# Reviewing a minibinder interface on a Thiothrix DUF3368 protein

The target is a DUF3368 domain-containing protein from Thiothrix, and the sequence used here may be a single domain of it. The site is mostly helical: a leucine-rich patch lies beside a loop with accessible backbone, and charged side chains surround both.

Target sequence: MVKQAIVNSSPIIFLSKAGLMNLLKLAGDEVFVPDAVVQEINQRGANDVSVRAIAAAEWLQVVDVPTPDPLIQAWDLGKGETAVLTHALHYAGMFAVIDDGLGRKCAETFEIPLYGTLGLVLKAKRLGMIAEARPVLHQLRKYGMYLKDATLEQALALIGE

Starting minibinder, 79 residues: MKFDKKEVIELFIELAEAAFKDDDDKKKILRAIAKIDDKDEDDFEDIYNLYRLLYNIFSDDDNEEVRELLRKIRKALRQ

Modelled complex:
Amino acid sequence: MVKQAIVNSSPIIFLSKAGLMNLLKLAGDEVFVPDAVVQEINQRGANDVSVRAIAAAEWLQVVDVPTPDPLIQAWDLGKGETAVLTHALHYAGMFAVIDDGLGRKCAETFEIPLYGTLGLVLKAKRLGMIAEARPVLHQLRKYGMYLKDATLEQALALIGE
Amino acid sequence: MKFDKKEVIELFIELAEAAFKDDDDKKKILRAIAKIDDKDEDDFEDIYNLYRLLYNIFSDDDNEEVRELLRKIRKALRQ
């Protein structure tokens, strides 16, 4: 079975700022992005690093998710998260790549498998794609990723750092 | 949530022992597991987050024992 993933705005924004867009490929052999997410990122302007990163990532497949699933809609999430989770709900085994806490709880409730930006960085370190996760996670916090010190240290312990 | 915290913690320890061969690496993860075990309150969210990170890192590991332990942990968390 081909591994598939669908990604929200936040992981794209953080990974593009870190120069690590290729880590999205760890979530699946095919990586999808909802049109709503592409439009959200495009609002940042043509010179924005995440806008350029989407344009350069020929392996990202844009999908249209025009009708929110009512079960997902009931969670009152953002448009991007609603599109990601609606699509993942309808395709068994598809990973959702989301950082938002409520979106992650929604995915857990519907048994949608998850990556966050943190999980992708940890897997990248485990696979030797990056030398050290600690400086990358420190960078992401500087870019605005919410990551408590206790969570950071727990995560690093899982990969021997 | 309805789960046996002691059972899950024991499975995390087994996973750490199966997945990590370096004693220093193993000690780091075992200390992290011990901190979760020592908490006074219901910490299902913290335990599930640990499981999810371990799943992200190890779900396609070459070692079948590691993959089976992840399945046991998921089952224990879901009743």

All structures and binding outcomes here come from computation, and none has been measured. Every substitution is in the binder, and each mutant is built on and compared with the baseline, the best design up to that point.

## Helices 3 and 4 along the target's loop and charged rim

The first mutant carries R78K in helix 4, where the arginine rests against target E111 and forms a salt bridge with it. The predicted effect is neutral, and the starting design remains the baseline. Lysine keeps the salt bridge without the packing, which suggests that a positive charge is enough for this contact.

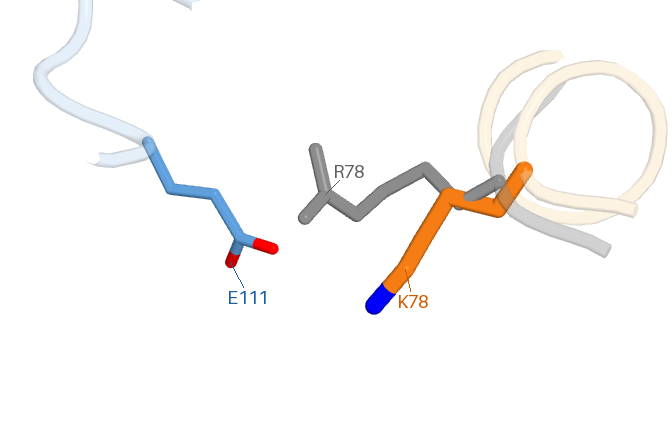
R78K beside target E111, with the old side chain in gray, the new one in orange and target residues in blue. Only one of the repeated predictions is pictured each time, with dashes for its possible hydrogen bonds; the text goes by what most predictions agree on, which may be fewer bonds.

R52L, N56H and D61Q come together. Binder R52 lies against target L114, near the like charge of R104, and binder D61 pairs with target R126. Binder N56 hydrogen-bonds to the backbone of target L114 and fits against Y115 and G119. The predicted effect is strongly negative, and the mutant is dropped. It has no reliable bound structure. Histidine may be too bulky for the asparagine's niche, though the removal of D61's charge could also matter.

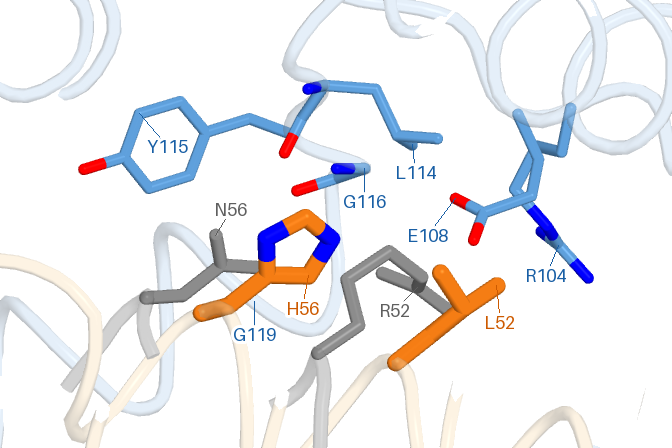
N56H and R52L with target R104, E108, L114, Y115, G116 and G119.

Y48L, N56A and D60Y replace a tyrosine touching target E108, the same loop-binding asparagine, and an aspartate paired with target K123. Here the predicted effect is large and negative, so the baseline stands. The binder cannot be placed with confidence. Alanine has no side-chain hydrogen bond to offer and tyrosine has no charge, making lost polar contacts a plausible cause.

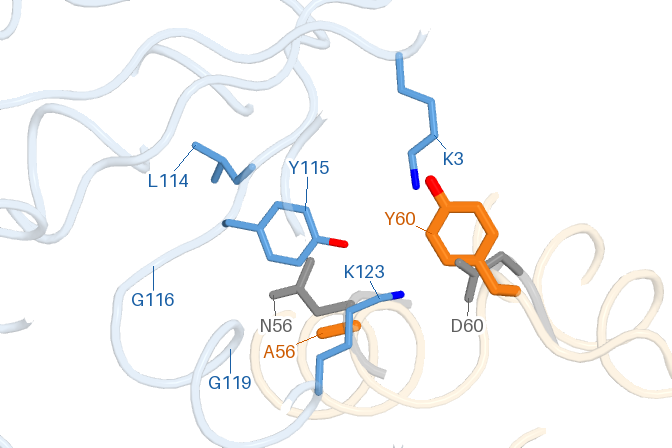
D60Y and N56A, overlaid on the baseline pose, near target K3, L114, Y115, G116, G119 and K123.

R71E reverses the charge of a helix 4 residue that has no lasting contact with the target. Its predicted effect is positive, and this mutant becomes the baseline. The glutamate has no lasting contact either, so the gain belongs to this substitution but is not explained by anything it touches.

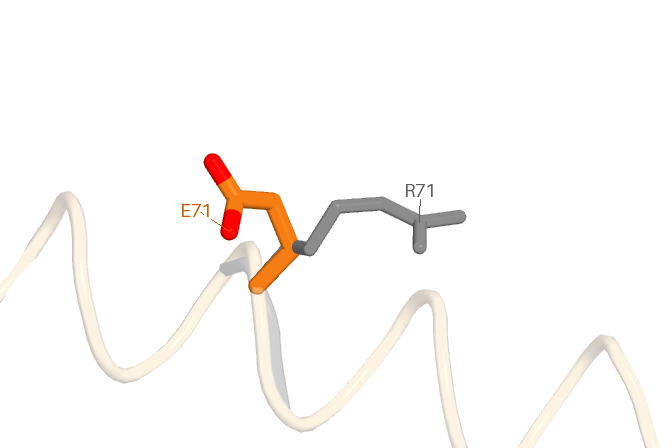
R71E on binder helix 4, with no target residue near enough to draw.

The next mutant combines A19P, Y48M and N49D. The backbone of binder A19, in helix 1, hydrogen-bonds to target R126. Binder Y48 leans on target E108, while its neighbour N49 has no regular partner. The predicted effect is sharply negative, and none is kept. P19 loses the bond, and M48 and D49 only graze target E108 and Q154, respectively. Helix 2 also changes partners, with binder D25 leaving target G160 for R126. Proline may distort helix 1 and disturb its surroundings, but it is not tested alone.

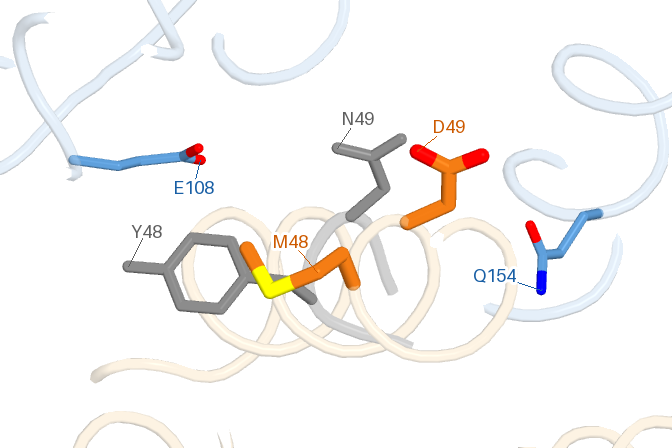
Y48M and N49D with target E108 and Q154.

E45Y and Y55W both lie in helix 3, where E45 brushes target K105 and Y55 sits against target F95. The pair has a negative predicted effect and is set aside. Y45 settles against K105, but W55 loses steady contact with the target. The larger indole probably does not fit where tyrosine meets F95.

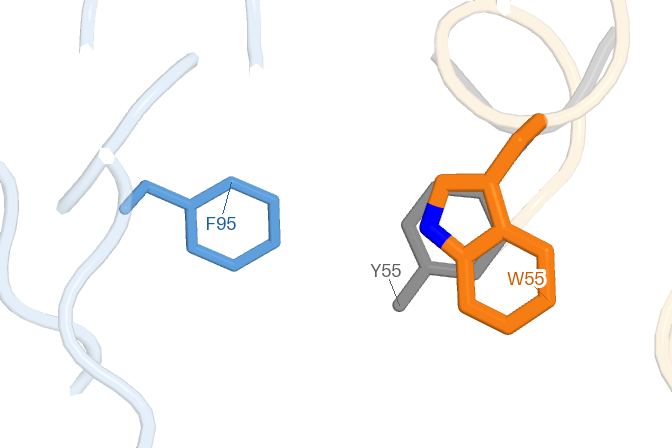
Y55W beside target F95.

## The leucine patch and its border

L53K, N56I and F58T alter helix 3. Binder L53 nestles among target L118, L122 and L158, binder N56 holds the target's loop, and binder F58 lies along target R126. The predicted effect is strongly negative, leaving the baseline unchanged. No dependable pose emerges. Burying a lysine among leucines is likely costly, and isoleucine cannot reproduce the hydrogen bonding of asparagine's side chain.

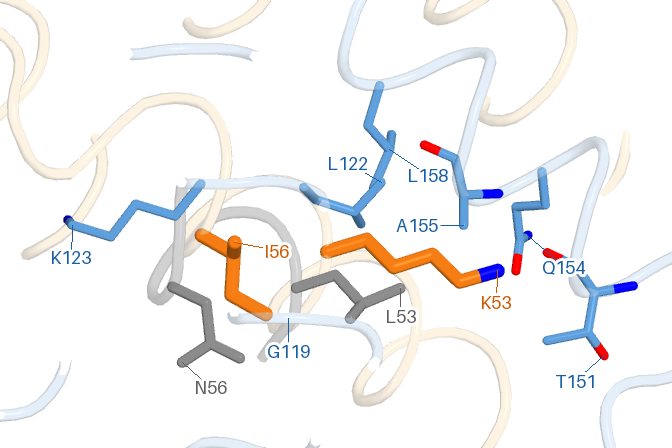
N56I and L53K, overlaid on the baseline pose, with target residues including G119, L122, K123 and L158.

In helix 2, A34D changes a residue with no steady target partner, and I36L changes one that just reaches target Q154. There is essentially no predicted effect, and neither is carried forward. Both new residues behave much like the old ones, although binder I57 loses its contact with target I159. These peripheral positions appear tolerant.

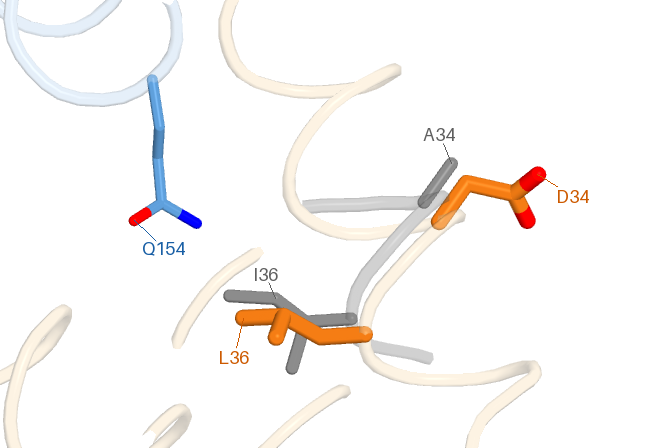
I36L and A34D with target Q154.

Another mutant brings together D25N, L53Y and I57N. Binder D25 touches target G160, binder L53 occupies the leucine patch, and binder I57 contacts target L122, R126, L158 and I159. A large negative effect is predicted, and the mutant is discarded. Its placement is too uncertain to assign contacts. Tyrosine may crowd the patch, while asparagine would put a polar amide against a mostly oily surface.

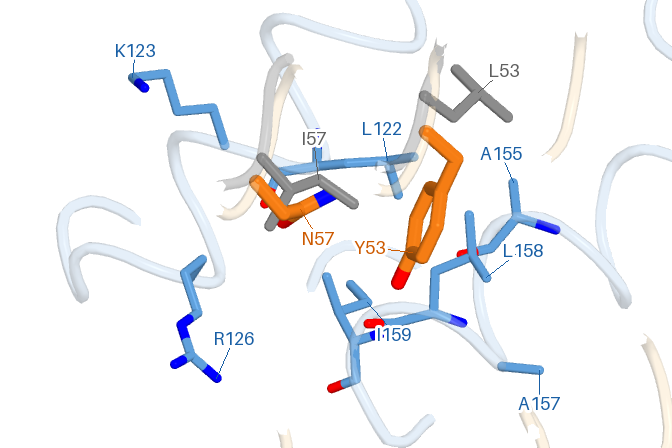
I57N and L53Y, overlaid on the baseline pose, with target residues including L122, R126, L158 and I159.

D25E, L50M and F58R change residues that rest on target G160, L158 and R126, respectively. Together their predicted effect is heavily negative, so the baseline holds. With no trustworthy complex to inspect, one candidate cause is repulsion, since F58R would set an arginine beside target R126.

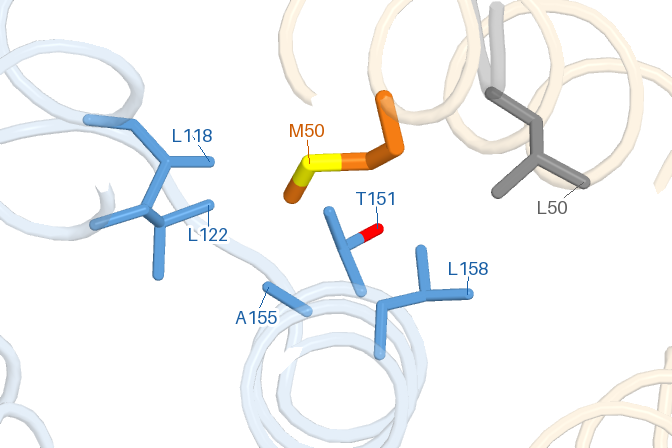
L50M with target L118, L122, T151, A155 and L158.

F58R next appears with A19E and L50N. In the baseline, binder F58 and the backbone of A19 both engage target R126, and binder L50 covers part of target L158. The predicted effect is again strongly negative, and nothing is retained. The binding mode is unresolved. Suspicion falls on the shared F58R, but both mutants also replace L50, so the two explanations cannot be separated.

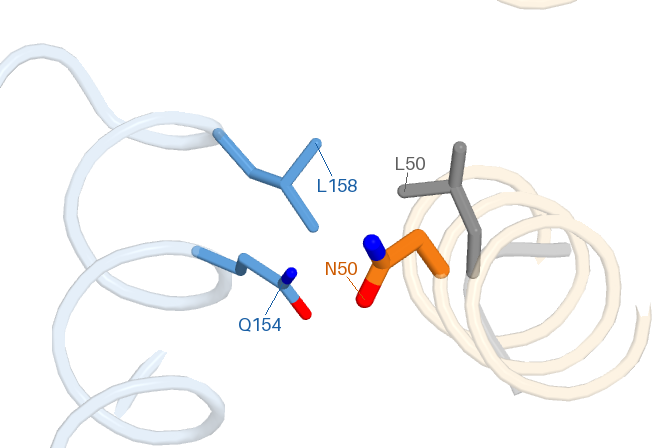
L50N with target Q154 and L158.

E45L and L53M replace the glutamate that skims target K105 and the leucine seated against target L118, L122 and L158. The predicted effect is negative by a wide margin, and the pair is dropped. L45 finds no stable partner. M53 keeps target L122 and L158 and reaches Q154 and A155, but leaves L118, while binder R52 comes off target L114. This suggests that position 53 needs leucine's branched shape as well as its hydrophobicity, although E45L may contribute.

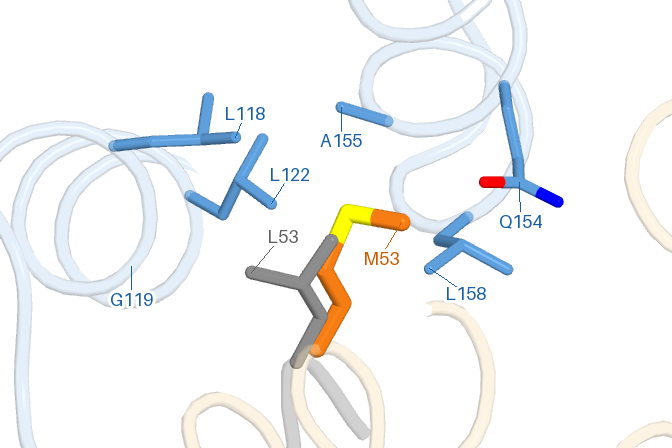
L53M among target L118, G119, L122, Q154, A155 and L158.

## The flanks near target R104, E108 and Q154

A32V and R52Y act on separate flanks of the site. Binder A32, in helix 2, makes only glancing contact with target A157. In the current baseline, binder R52 forms a salt bridge with target E108 and lies against L114 and the positively charged R104. The predicted effect is positive, and both substitutions join the baseline. V32 meets target Q154, Y52 rests on target E108 and L114, and binder N56 gains a hydrogen bond to the backbone of target G116. Some contacts lapse, including the bond from binder A19 to target R126. Relief of repulsion at 52 and fuller packing at 32 are both plausible reasons, and neither is isolated.

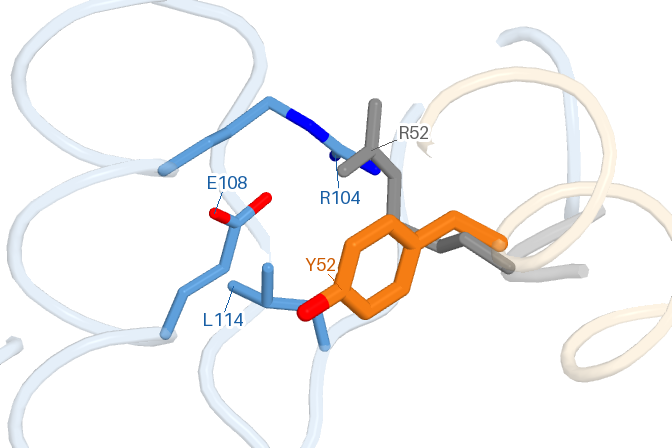
R52Y with target R104, E108 and L114.

Y52D and R78K exchange that tyrosine, on target E108 and L114, and the arginine that pairs with target E111 and hydrogen-bonds to the E108 backbone. This mutant has a strongly negative predicted effect and is not kept. D52 forms a salt bridge with target R104, but sits near the like charge of E108 and gives up L114. K78 retains only the backbone bond, and binder E45 picks up a salt bridge with target K148. Because R78K alone is neutral in the starting design, Y52D is the likelier cause.

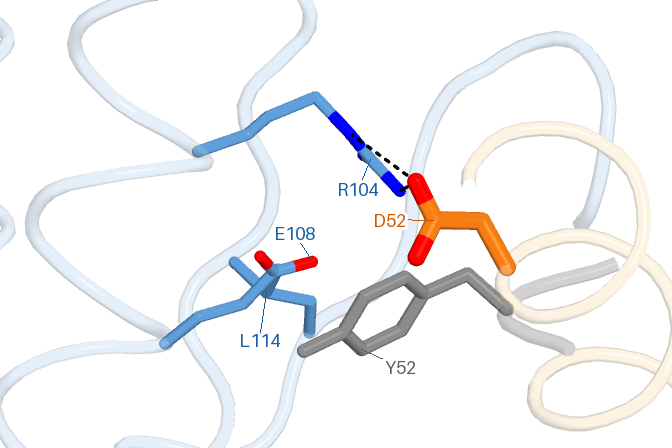
Y52D with target R104, E108 and L114.

F20Y, I29V and D46L follow. Binder F20, in a loop, and I29, in helix 2, both touch target L158, while binder D46 in helix 3 has no persistent contact. A positive effect is predicted, making this the new baseline. Y20 and V29 stay against L158, Y20 adds a hydrogen bond to its backbone, and L46 lightly touches target Q154. Across the site, binder Y48 now hydrogen-bonds to target E108, and binder Y52 lies against target R104 and bonds to the G116 backbone. Adding hydrogen bonds while still covering L158 may explain the gain, but the credit belongs to the set.

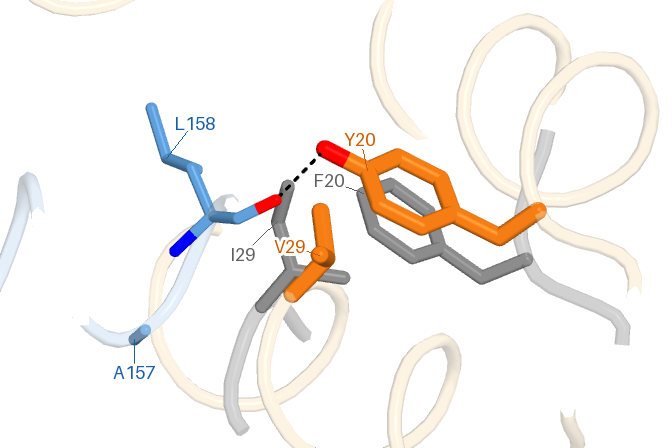
I29V and F20Y with target A157 and L158.

L50W and L54F enlarge leucines that contact target L158. With them comes Y52D, replacing the tyrosine that touches target R104 and L114 and bonds to G116. The predicted effect is negative, and the baseline stays. Both aromatic rings still reach L158, and W50 also meets target Q154. However, binder K28 loses target G160 and binder Y48 loses its bond to target E108, while binder R74 gains a salt bridge with target E111. D52 again pairs with R104 close to E108 and leaves L114, consistent with aspartate being a poor match, though the larger rings may share the cost.

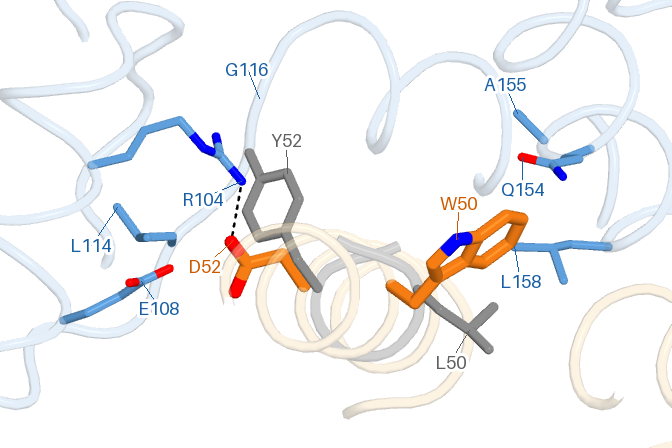
Y52D and L50W with target residues including R104, E108, L114, Q154 and L158.

E45D and Y48K change the glutamate at the edge of target K105 and the tyrosine that touches and hydrogen-bonds to target E108. The predicted effect is negligible, so neither is adopted. D45 has no steady contact, and K48 forms a salt bridge with E108. Binder Y52 shifts from target R104 to E108, and both it and binder N56 lose their bonds to target G116, which may cancel the benefit of the new charge pair.

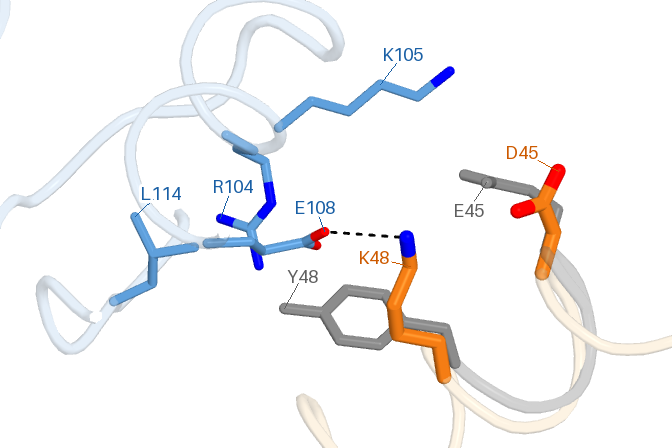
Y48K and E45D with target R104, K105, E108 and L114.

## The whole interface

The best design carries F20Y, I29V, A32V, D46L, R52Y and R71E. Relative to the start, their combined predicted effect is strongly positive, and the interface is modelled with confidence.

Final sequence: MKFDKKEVIELFIELAEAAYKDDDDKKKVLRVIAKIDDKDEDDFELIYNLYYLLYNIFSDDDNEEVRELLEKIRKALRQ

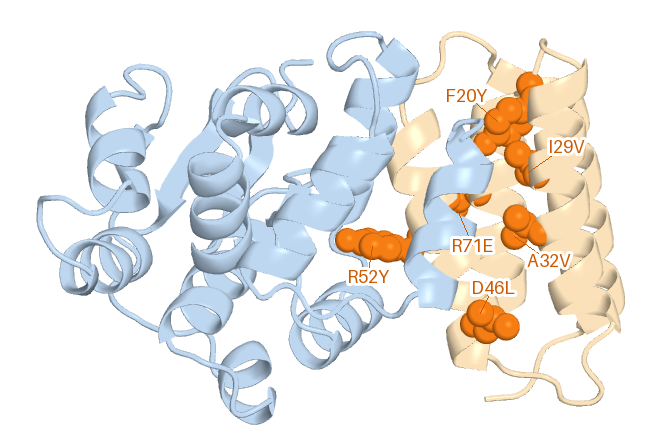
The final complex, with the target in pale blue, the binder in pale orange and side chains that differ from the start as orange spheres.

The predictions favor a binder whose helix 3 presents branched hydrophobic side chains, L50, L53, L54 and I57, to the patch formed by target L118, L122 and L158. Beside these, they favor a small amide at binder position 56 to bond with the backbone of target L114 and G116. Every mutant that replaces binder L53 or N56 fares far worse, although each carries other substitutions too.

On the flanks, the favored binder has tyrosines at 20 and 52, which combine packing with hydrogen bonds to the target's backbone, and valines at 29 and 32. It keeps Y48 on target E108, Y55 on target F95, F58 on target R126 and K28 on target G160. Its charges complement the rim: D60 with target K3 and K123, D61 with target R126, and R78 with target E111. Lysine appears tolerable at binder position 48 or 78, and glutamate is favored at 71 for reasons the contacts do not reveal.

With the caution that these substitutions are seen only in combinations, the predictions argue against charged, aromatic or unbranched replacements for binder L53, a polar residue at 57, aspartate at 52, arginine at 58, tryptophan at 55 and proline at 19.